Designing a minibinder against an EfeO-type cupredoxin-like domain

The target was an EfeO-type cupredoxin-like domain-containing protein from Betaproteobacteria, and the binder was a minibinder of 82 residues. Every pose and every verdict below is a prediction model's reading of the interface; nothing was measured at the bench.

Target sequence: MAEPRIPARRTPARAWLLASLLALVWTLLPRSALAHDDGHATATTHVVTLEGMQFVPATLEAKPGERIEWVNKDLVPHTVTSTFGAFDSHSIAPGASWTYTADKPGSYPYTCQFHPGMLGTVVVR

Starting design: MLKVKVLKIKKVEGYYIGDNDIVYPVQLEVDGEKYYMFAYKKIDGDKIDYAEVWQEEDDPSEEYLERIAKKALKKVKKIINQ

Predicted structure:
């Protein structure tokens, strides 16, 4: 099922800043420490390209905590939609990308909702 | 009446569901709105076998999409036969 698009205007850095504001109530601490030492920035990011009705690579292995960036190099929009509901990028416009953090071990088949037969799989181990 | 422009088109060779087809992804403008199209042609043929048109956000009627596809296909055939 296609879901309404939800704007992804919040970055992880802003969520971290909110937590830091609570810590600031009591002391004068450096305010930038949480924003600059995000451990996620050291994790591997895998790239999957979307072009010509294909996900390249079609099967991607990632370890828990690694990120996957789908880059749409096609002239048409695509989606990255898990068959079993684990993730859904919604529309990825031409030239845009979408990033997902692979946290749970498992095998996650996915497709583009706009195109029959455009298939991929993420294996997290 | 229905104004269809081809904004961008690309030729991609390769499989589509196991066939050795040529795919033409197309960006369209239809009466000021953006639409998208795939046109499929067999690698050894000179005809488009299949075309599909869609829009990203709205859900246009099937009849309206077919009108767009018919007009867009005429323009696409002209471009790829040059």
């Amino acid at each position: 099922m296609a879901e309404p698009r939800i704007p992804a205007r919040r970055t992880p850095a802003r969520a971290w800043l909110l937590a830091s504001l609570l810590a600031l109530v009591w002391t004068l601490l450096p305010r930038s420490a949480l924003a600059h030492d995000d451990g996620h920035a050291t994790a591997t990011t895998h790239v999957v390209t979307l072009e010509g009705m294909q996900f390249v690579p079609a099967t991607l292995e990632a370890k828990p905590g690694e990120r996957i960036e789908w880059v749409n190099k096609d002239l048409v929009p695509h989606t990255v939609t898990s068959t079993f509901g684990a993730f859904d990028s919604h529309s990825i416009a031409p030239g845009a990308s979408w990033t997902y953090t692979a946290d749970k071990p498992g095998s996650y088949p996915y497709t583009c909702q706009f195109h029959p037969g455009m298939l991929g799989t993420v294996v997290v181990r | 009446m229905l104004k269809v422009k081809v904004l961008k088109i690309k030729k991609v060779e390769g499989y589509y569901i196991g066939d050795n087809d040529i795919v033409y992804p197309v960006q369209l403008e239809v009466d000021g709105e953006k639409y998208y199209m795939f046109a499929y042609k067999k690698i050894d043929g000179d005809k488009i076998d299949y075309a599909e048109v869609w829009q990203e956000e709205d859900d246009p009627s099937e009849e309206y999409l077919e009108r767009i596809a018919k007009k867009a296909l005429k323009k696409v055939k002209k471009i790829i036969n040059q």

The starting design laid one face of its strands, plus two loops, against the target. Binder Lys8, Lys10 and Gln27 gathered around the target's Leu75, with Lys10 also forming a salt bridge to target Glu51 and Gln27 hydrogen-bonding to the backbone of Leu75. Binder Val12 lay on target Gly52 and binder Tyr16 on target Met53. In the middle, binder Tyr36, Phe38 and Trp54 covered a patch that included target Val76, Pro77, Phe114 and His115. At the edge, binder Glu56 rested on target Pro77 and hydrogen-bonded to target Ser91. This design was the first baseline, and each later one was compared with the best so far.

Design 1. If tyrosine 15 to histidine and tyrosine 36 to methionine were introduced together, binding to the target was predicted to weaken. In the baseline, Tyr36 lay across target Val76 and Pro77, while Tyr15 made only slight contact with target Gln54. The new pose was too uncertain to read. Loss of the aromatic ring at 36 may have contributed, but the pair cannot be separated. The baseline stayed.

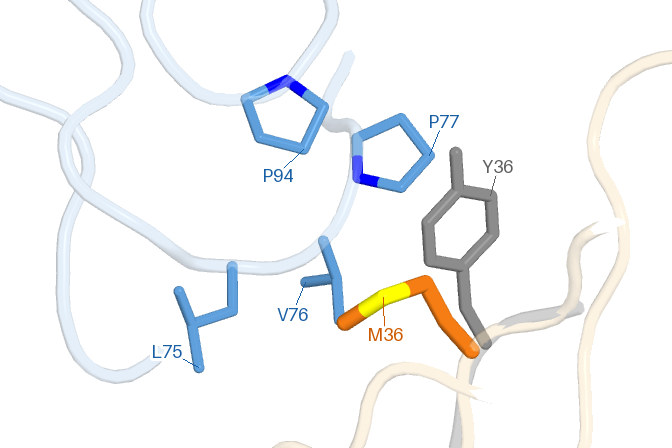
Tyrosine 36 to methionine near target Leu75, Val76, Pro77 and Pro94; old side chain gray, new one orange, target residues blue. In every panel, a dashed line is a polar contact in that particular model; the discussion ignores those that don't recur across predictions.

Design 2. The sequence containing tyrosine 16 to glutamate was predicted to bind the target more loosely. Tyr16 had been resting on target Met53 from its loop, and the model could not place the glutamate variant reliably. This was a single swap, so the result belongs to it. A likely reason is that a charged side chain is a poor partner for oily methionine. The baseline was kept.

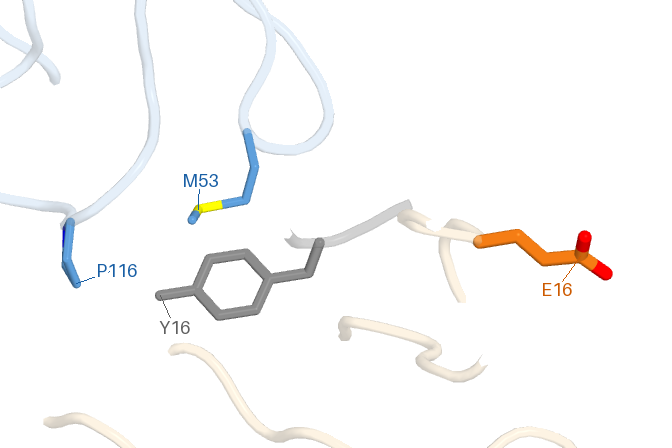
Tyrosine 16 to glutamate, with target Met53 and Pro116.

Design 3. Isoleucine 9 to tyrosine with lysine 10 to leucine, against this target: predicted unfavorable. Lys10 had paired its positive charge with target Glu51 and lain along target Leu75; Ile9 had only grazed Leu75. No trustworthy pose came back. Leucine cannot form a salt bridge, which may explain part of the loss, though the tyrosine at 9 could also have done harm. Neither swap was carried forward.

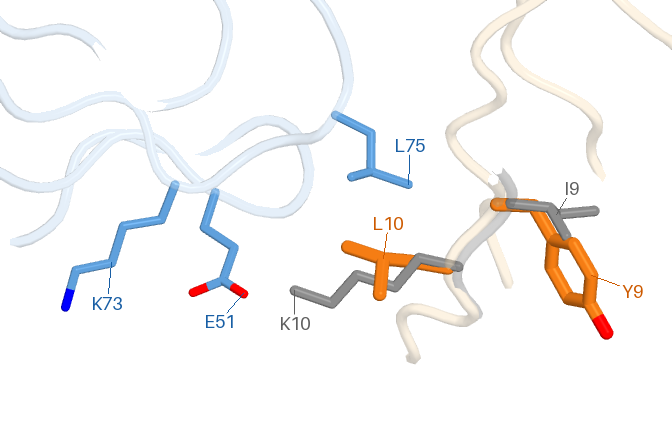
Lysine 10 to leucine and isoleucine 9 to tyrosine, with target Glu51, Lys73 and Leu75.

Design 4. Valine 12 to histidine plus glutamate 56 to phenylalanine was annotated as affinity-reducing, again by prediction. Val12 had sat on target Gly52, and Glu56 had combined contact with target Pro77 and a hydrogen bond to target Ser91. Phenylalanine has no polar group to replace that bond, a plausible cost, but the variant's pose was unclear and histidine 12 may share the blame. The baseline did not change.

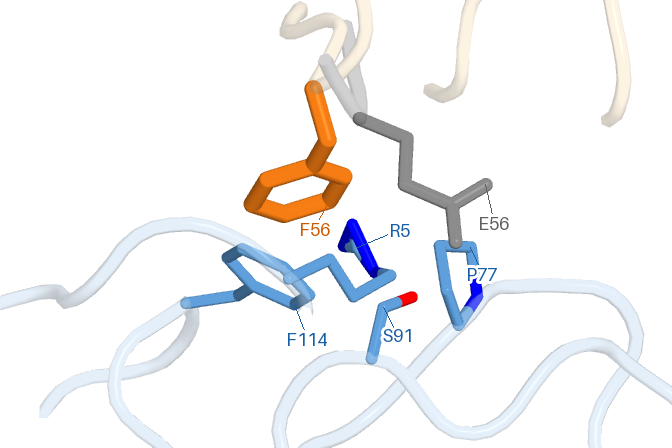
Glutamate 56 to phenylalanine, with target Arg5, Pro77, Ser91 and Phe114.

Design 5. Scored against the baseline, tyrosine 16 to isoleucine with valine 26 to histidine came out as a predicted worse binder. Tyr16 had covered target Met53, and Val26 had made a marginal contact with target Val76. Isoleucine is still oily, so polarity at 16 cannot be the complaint here; the lost ring or the histidine at 26 might be. With no dependable pose, the contacts do not settle it. The baseline stood.

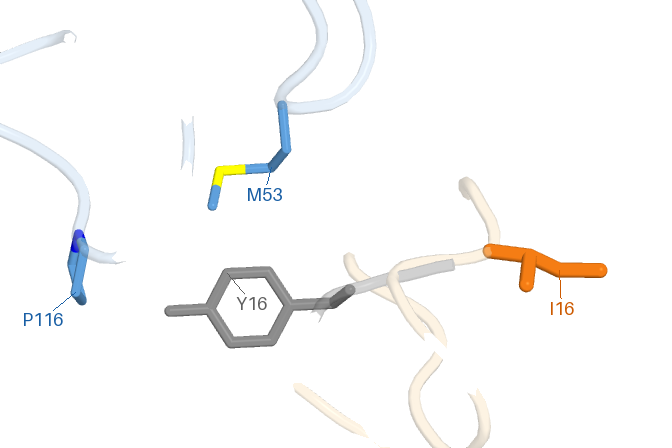
Tyrosine 16 to isoleucine, with target Met53 and Pro116.

Design 6. Alanine 39 to valine and glutamate 56 to isoleucine, when placed in the baseline, were predicted to shift binding unfavorably. Ala39 had no steady contact with the target, whereas Glu56 held target Pro77 and Ser91. As with phenylalanine in design 4, isoleucine could not supply the hydrogen bond to Ser91. That is the likelier reason, but the pose was unreliable and the swaps came as a pair. Both were dropped.

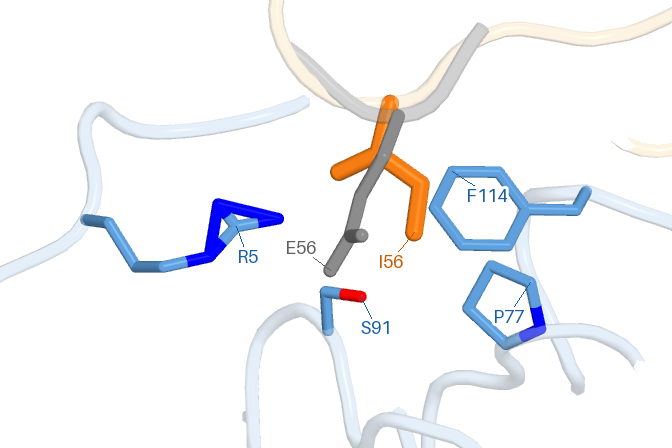
Glutamate 56 to isoleucine, with target Arg5, Pro77, Ser91 and Phe114.

Design 7. If phenylalanine 38 to valine and lysine 47 to glutamate were introduced together, binding to the target was predicted to improve. Val38 kept the contacts with target Met53 and Val76 but gave up His115. Residue 47 touched nothing steadily before or after. Binder Trp54 now also reached target Pro77. The smaller side chain may have let the neighboring residues settle better, but the gain belongs to the pair. Both swaps were carried forward into a new baseline.

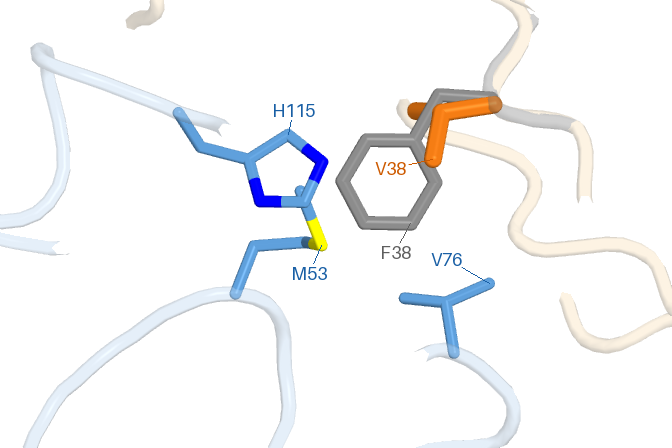
Phenylalanine 38 to valine, with target Met53, Val76 and His115; the old binder is laid onto the new pose.

Design 8. The sequence containing glutamate 56 to glycine was predicted to bind the target with about the same tightness. Glu56 had touched target Pro77 and hydrogen-bonded to Ser91; glycine, with no side chain to offer, held neither. Binder Leu73 picked up a contact with target Pro4, which might have offset the loss. In this baseline, then, Glu56 seemed dispensable. The swap was not kept.

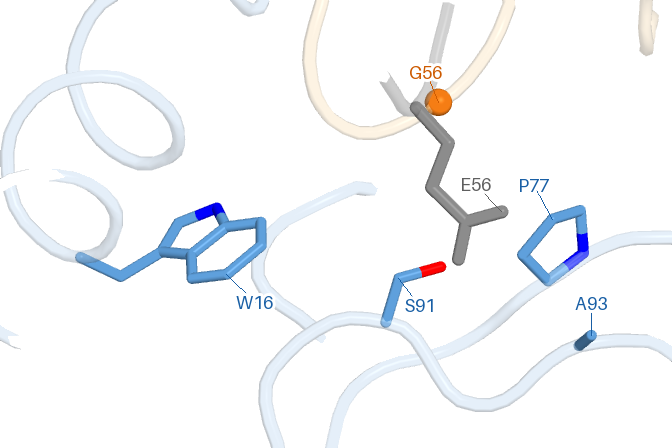
Glutamate 56 to glycine, with target Trp16, Pro77, Ser91 and Ala93.

Design 9. Glutamate 62 to tyrosine, against this target: predicted to have next to no effect. Glu62, on the binder's first helix, had no steady contact. Tyr62 did find target Ala8, but alanine is small and offers little surface, so one extra contact there probably added little. The baseline remained as it was.

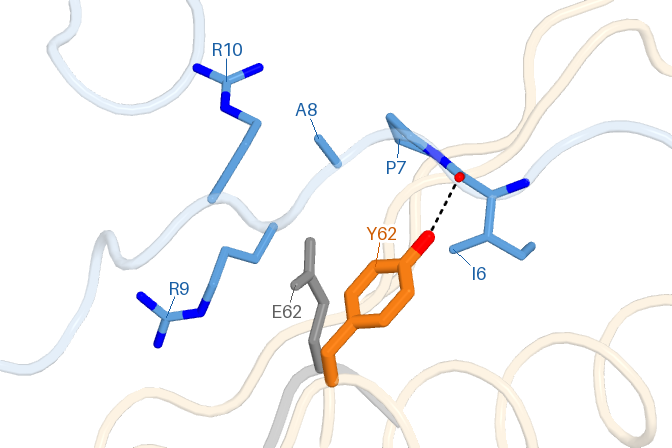
Glutamate 62 to tyrosine, with target Ile6, Pro7, Ala8, Arg9 and Arg10.

Design 10. Tryptophan 54 to methionine was annotated as strongly affinity-enhancing, by prediction. Trp54 had covered target Val76, Pro77 and His115; Met54 lay on target Phe114 instead, and the pose shifted. Binder Tyr15 then settled against target Met53, Gly117 and Met118. The slimmer, still oily side chain may have allowed this closer fit. As a lone swap, it earns the credit, and it was carried into the new baseline.

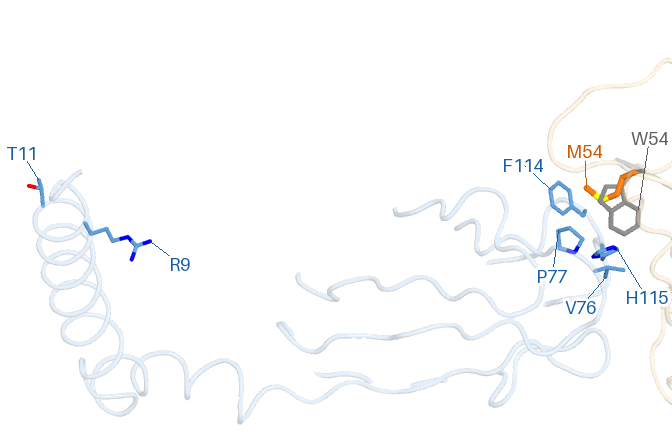
Tryptophan 54 to methionine, with target Arg9, Thr11, Val76, Pro77, Phe114 and His115.

Design 11. Scored against the new baseline, tyrosine 36 to phenylalanine with methionine 54 to glutamate came out far worse, as predicted. Phe36 kept all of Tyr36's contacts, with target Val76, Pro77 and Pro94. Glu54 was left with only a faint touch on target Phe114, and binder Val38 lost Met53 as the pose moved. The contacts point toward the charge at 54 as the problem, though the pairing leaves room for doubt. Neither swap was kept.

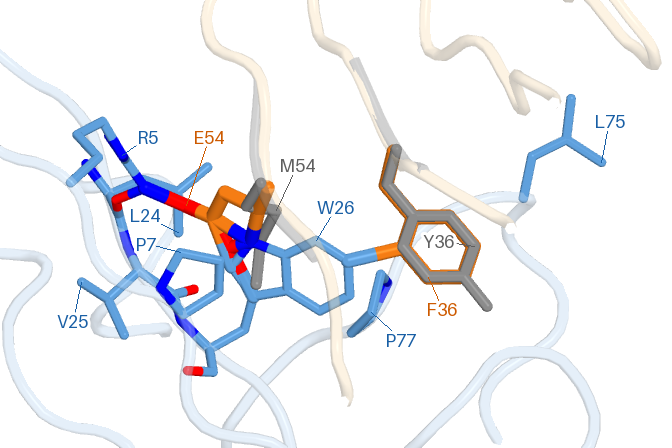
Tyrosine 36 to phenylalanine and methionine 54 to glutamate, with target Arg5, Pro7, Leu24, Val25, Trp26, Leu75 and Pro77; the old binder is laid onto the new pose.

Design 12. Tyrosine 16 to glycine, when placed in the baseline, was predicted to leave binding about where it was. Tyr16 by now only brushed target Gly117, so there was little to lose. The pose shifted and binder Tyr15 let go of target Met118, without a clear penalty. Since design 10, Tyr15 had been the loop residue on Met53, which may be why 16 mattered less. The baseline kept its tyrosine.

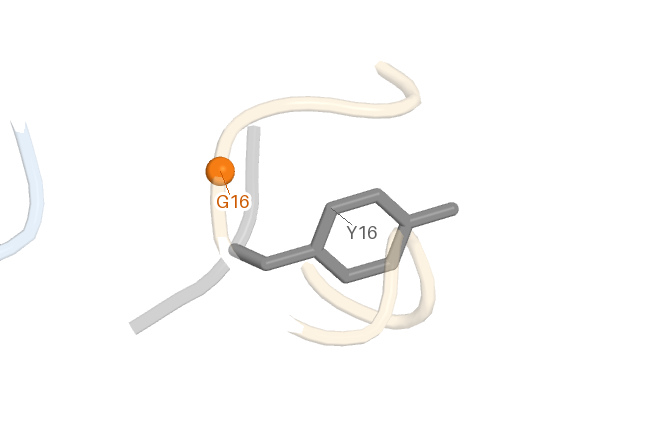
Tyrosine 16 to glycine, with the old binder laid onto the new pose; no target residue is close enough to be drawn.

Design 13. If tyrosine 36 to proline and valine 38 to alanine were introduced together, binding to the target was predicted to weaken greatly. Tyr36 had covered target Val76, Pro77 and Pro94, and Val38 had covered Met53 and Val76. Both replacements are smaller, and proline also tends to disrupt a strand. Either could account for the unreadable pose, and the contacts cannot say which. The baseline stayed.

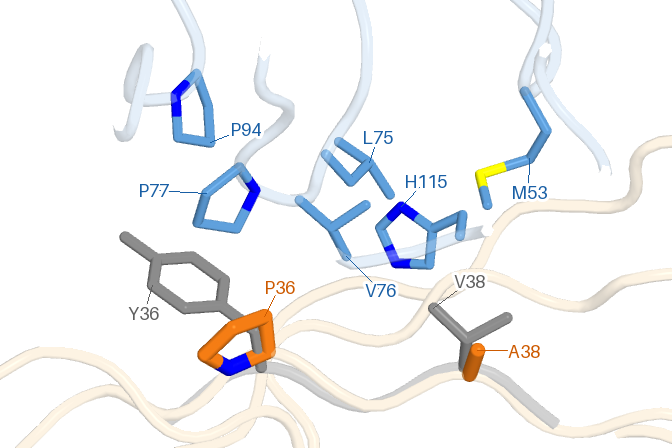
Tyrosine 36 to proline and valine 38 to alanine, with target Met53, Leu75, Val76, Pro77, Pro94 and His115.

Design 14. The sequence containing tyrosine 15 to valine and tyrosine 36 to histidine was predicted to bind the target far more loosely. Tyr15 had held target Met53, Gly117 and Met118, while Tyr36 held Val76, Pro77 and Pro94. Two broad aromatic contacts were thus altered at once, a reasonable explanation for the size of the drop, though the pose could not be resolved. The swaps were abandoned.

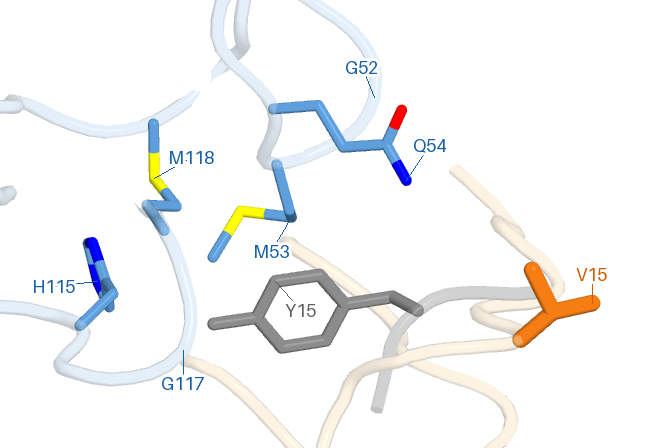
Tyrosine 15 to valine, with target Gly52, Met53, Gln54, His115, Gly117 and Met118.

Design 15. Lysine 8 to threonine with glutamate 52 to phenylalanine, against this target: predicted strongly unfavorable. The long chain of Lys8 had lain on target Leu75; threonine is shorter and may not reach. Glu52 had only skimmed target Phe114 and His115, and a bulky ring there might have crowded the interface. No solid pose was available to choose between these. The baseline was unchanged.

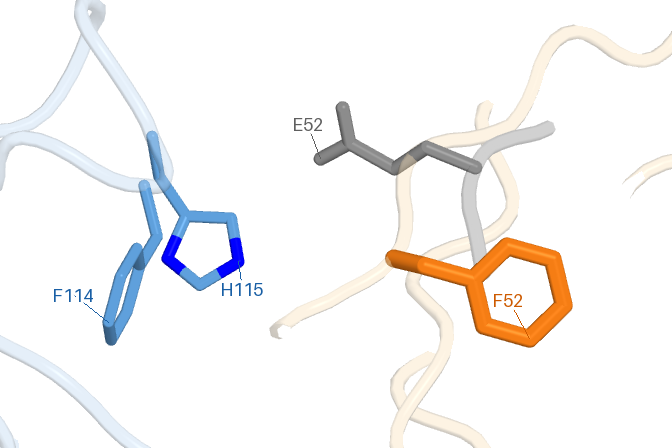
Glutamate 52 to phenylalanine, with target Phe114 and His115.

Design 16. Valine 23 to alanine plus proline 25 to glutamine was annotated as affinity-enhancing, by prediction. Val23's contact with target Met53 disappeared, but Gln25 took up Met53 along with Asp74 and Val76, where Pro25 had met only Val76. Gln25 also hydrogen-bonded to Asp74 and to the backbone of Leu75, and binder Lys10 gained a salt bridge to Asp74. Glutamine's polar side chain plausibly drove the gain, though the swaps were not tested apart. Both went into the new baseline.

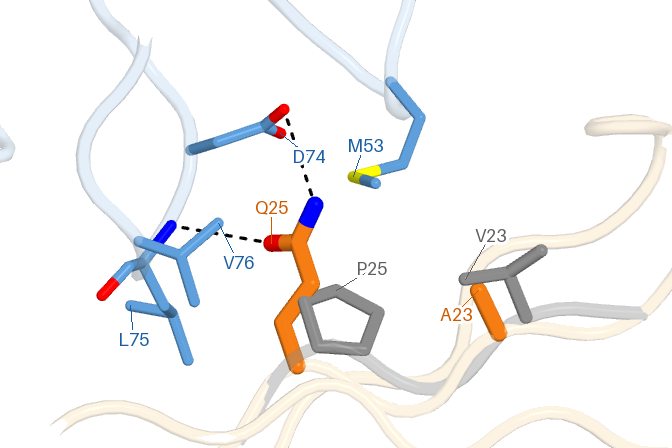
Proline 25 to glutamine and valine 23 to alanine, with target Met53, Asp74, Leu75 and Val76.

Design 17. Scored against that baseline, valine 38 to isoleucine with tyrosine 40 to alanine came out as a predicted worse binder. Ile38 kept target Met53 and Val76, while Ala40 lost Tyr40's light contact with Met53 and His115. The pose shifted, and binder Tyr15 lost its hydrogen bond to the backbone of target Gly117. New contacts appeared too, including Lys10 with target Glu51 and Tyr50 with target Pro7, so the contacts explain the result only in part. Neither swap was kept.

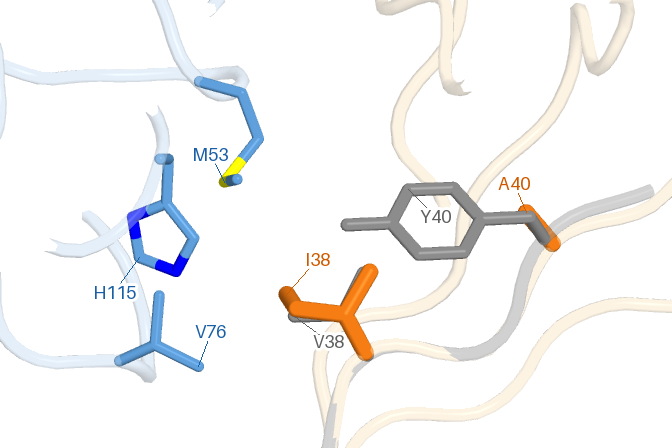
Valine 38 to isoleucine and tyrosine 40 to alanine, with target Met53, Val76 and His115; the old binder is laid onto the new pose.

Design 18. Glutamate 56 to lysine, when placed in the baseline, was predicted to shift binding unfavorably. Glu56 had by now become better engaged, touching target Pro77, Ser91 and Ala93 and hydrogen-bonding to Ser91 and to the backbone of Ala93. Lys56 held none of this, and the pose moved. Reversing the charge probably removed the hydrogen-bonding partner this loop preferred. The baseline kept its glutamate.

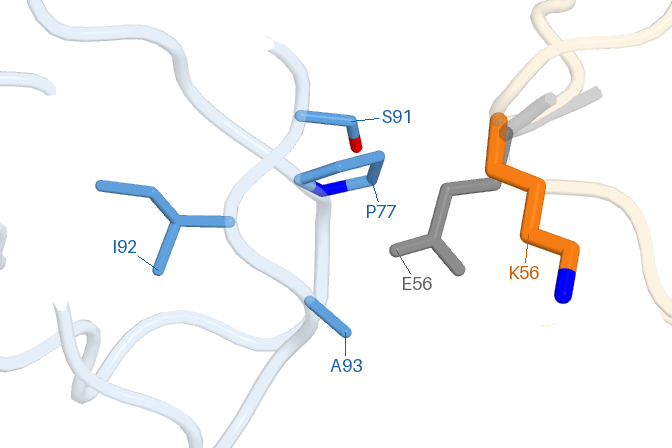
Glutamate 56 to lysine, with target Pro77, Ser91, Ile92 and Ala93.

Design 19. If tyrosine 15 to tryptophan was introduced into the binder, binding to the target was predicted to weaken. Tyr15 had touched target Met53, Gly117 and Met118 and hydrogen-bonded to the backbone of Gly117. Trp15 stayed aromatic but shifted to target Gly52 alone. Its greater bulk may not have fitted the same spot. The baseline was retained.

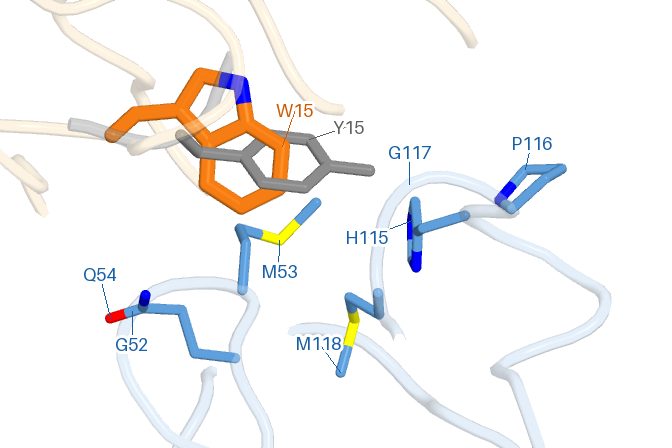
Tyrosine 15 to tryptophan, with target Gly52, Met53, Gln54, His115, Pro116, Gly117 and Met118.

The best design was therefore the baseline set by design 16. It carried valine 38, glutamate 47, methionine 54, alanine 23 and glutamine 25, and was predicted to bind far better than the start.

Final design: MLKVKVLKIKKVEGYYIGDNDIAYQVQLEVDGEKYYMVAYKKIDGDEIDYAEVMQEEDDPSEEYLERIAKKALKKVKKIINQ

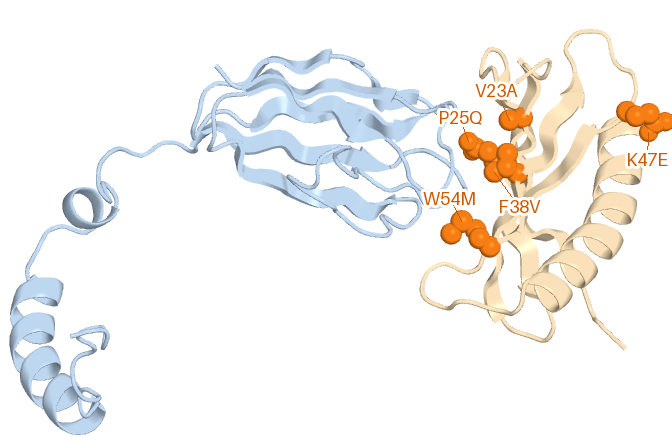
The whole final complex, target pale blue and binder pale orange, with side chains that differ from the start as orange spheres.

What this target wants, as far as the predictions go, is an oily center with well-placed polar contacts around it. For target Phe114 and Pro77, they favor a slim, flexible, oily residue at binder 54: methionine clearly beat tryptophan, and glutamate looked poor, though it was tested only in a pair. At 38, valine suits target Met53 and Val76; phenylalanine, alanine and isoleucine all fared worse, but always alongside another swap. At 36, tyrosine is the safe choice over Val76, Pro77 and Pro94; phenylalanine kept those contacts, but no replacement there was tested alone.

Around that center, the predictions favor tyrosine at 15, where even tryptophan lost ground, and glutamine at 25, which can reach target Asp74 and the Leu75 backbone. Lysines at 8 and 10 suit Leu75 and the nearby acids Asp74 and Glu51, although their replacements were only tried in pairs. Glutamate at 56 suits Ser91 and Ala93: glycine was tolerated in an earlier baseline, but lysine was costly once those contacts had formed. Position 16 can be trimmed to glycine now that Tyr15 covers Met53, though glutamate there hurt the original design. The things to avoid are charge facing the oily patch, excess bulk at 15 and 54, and oily replacements for Glu56.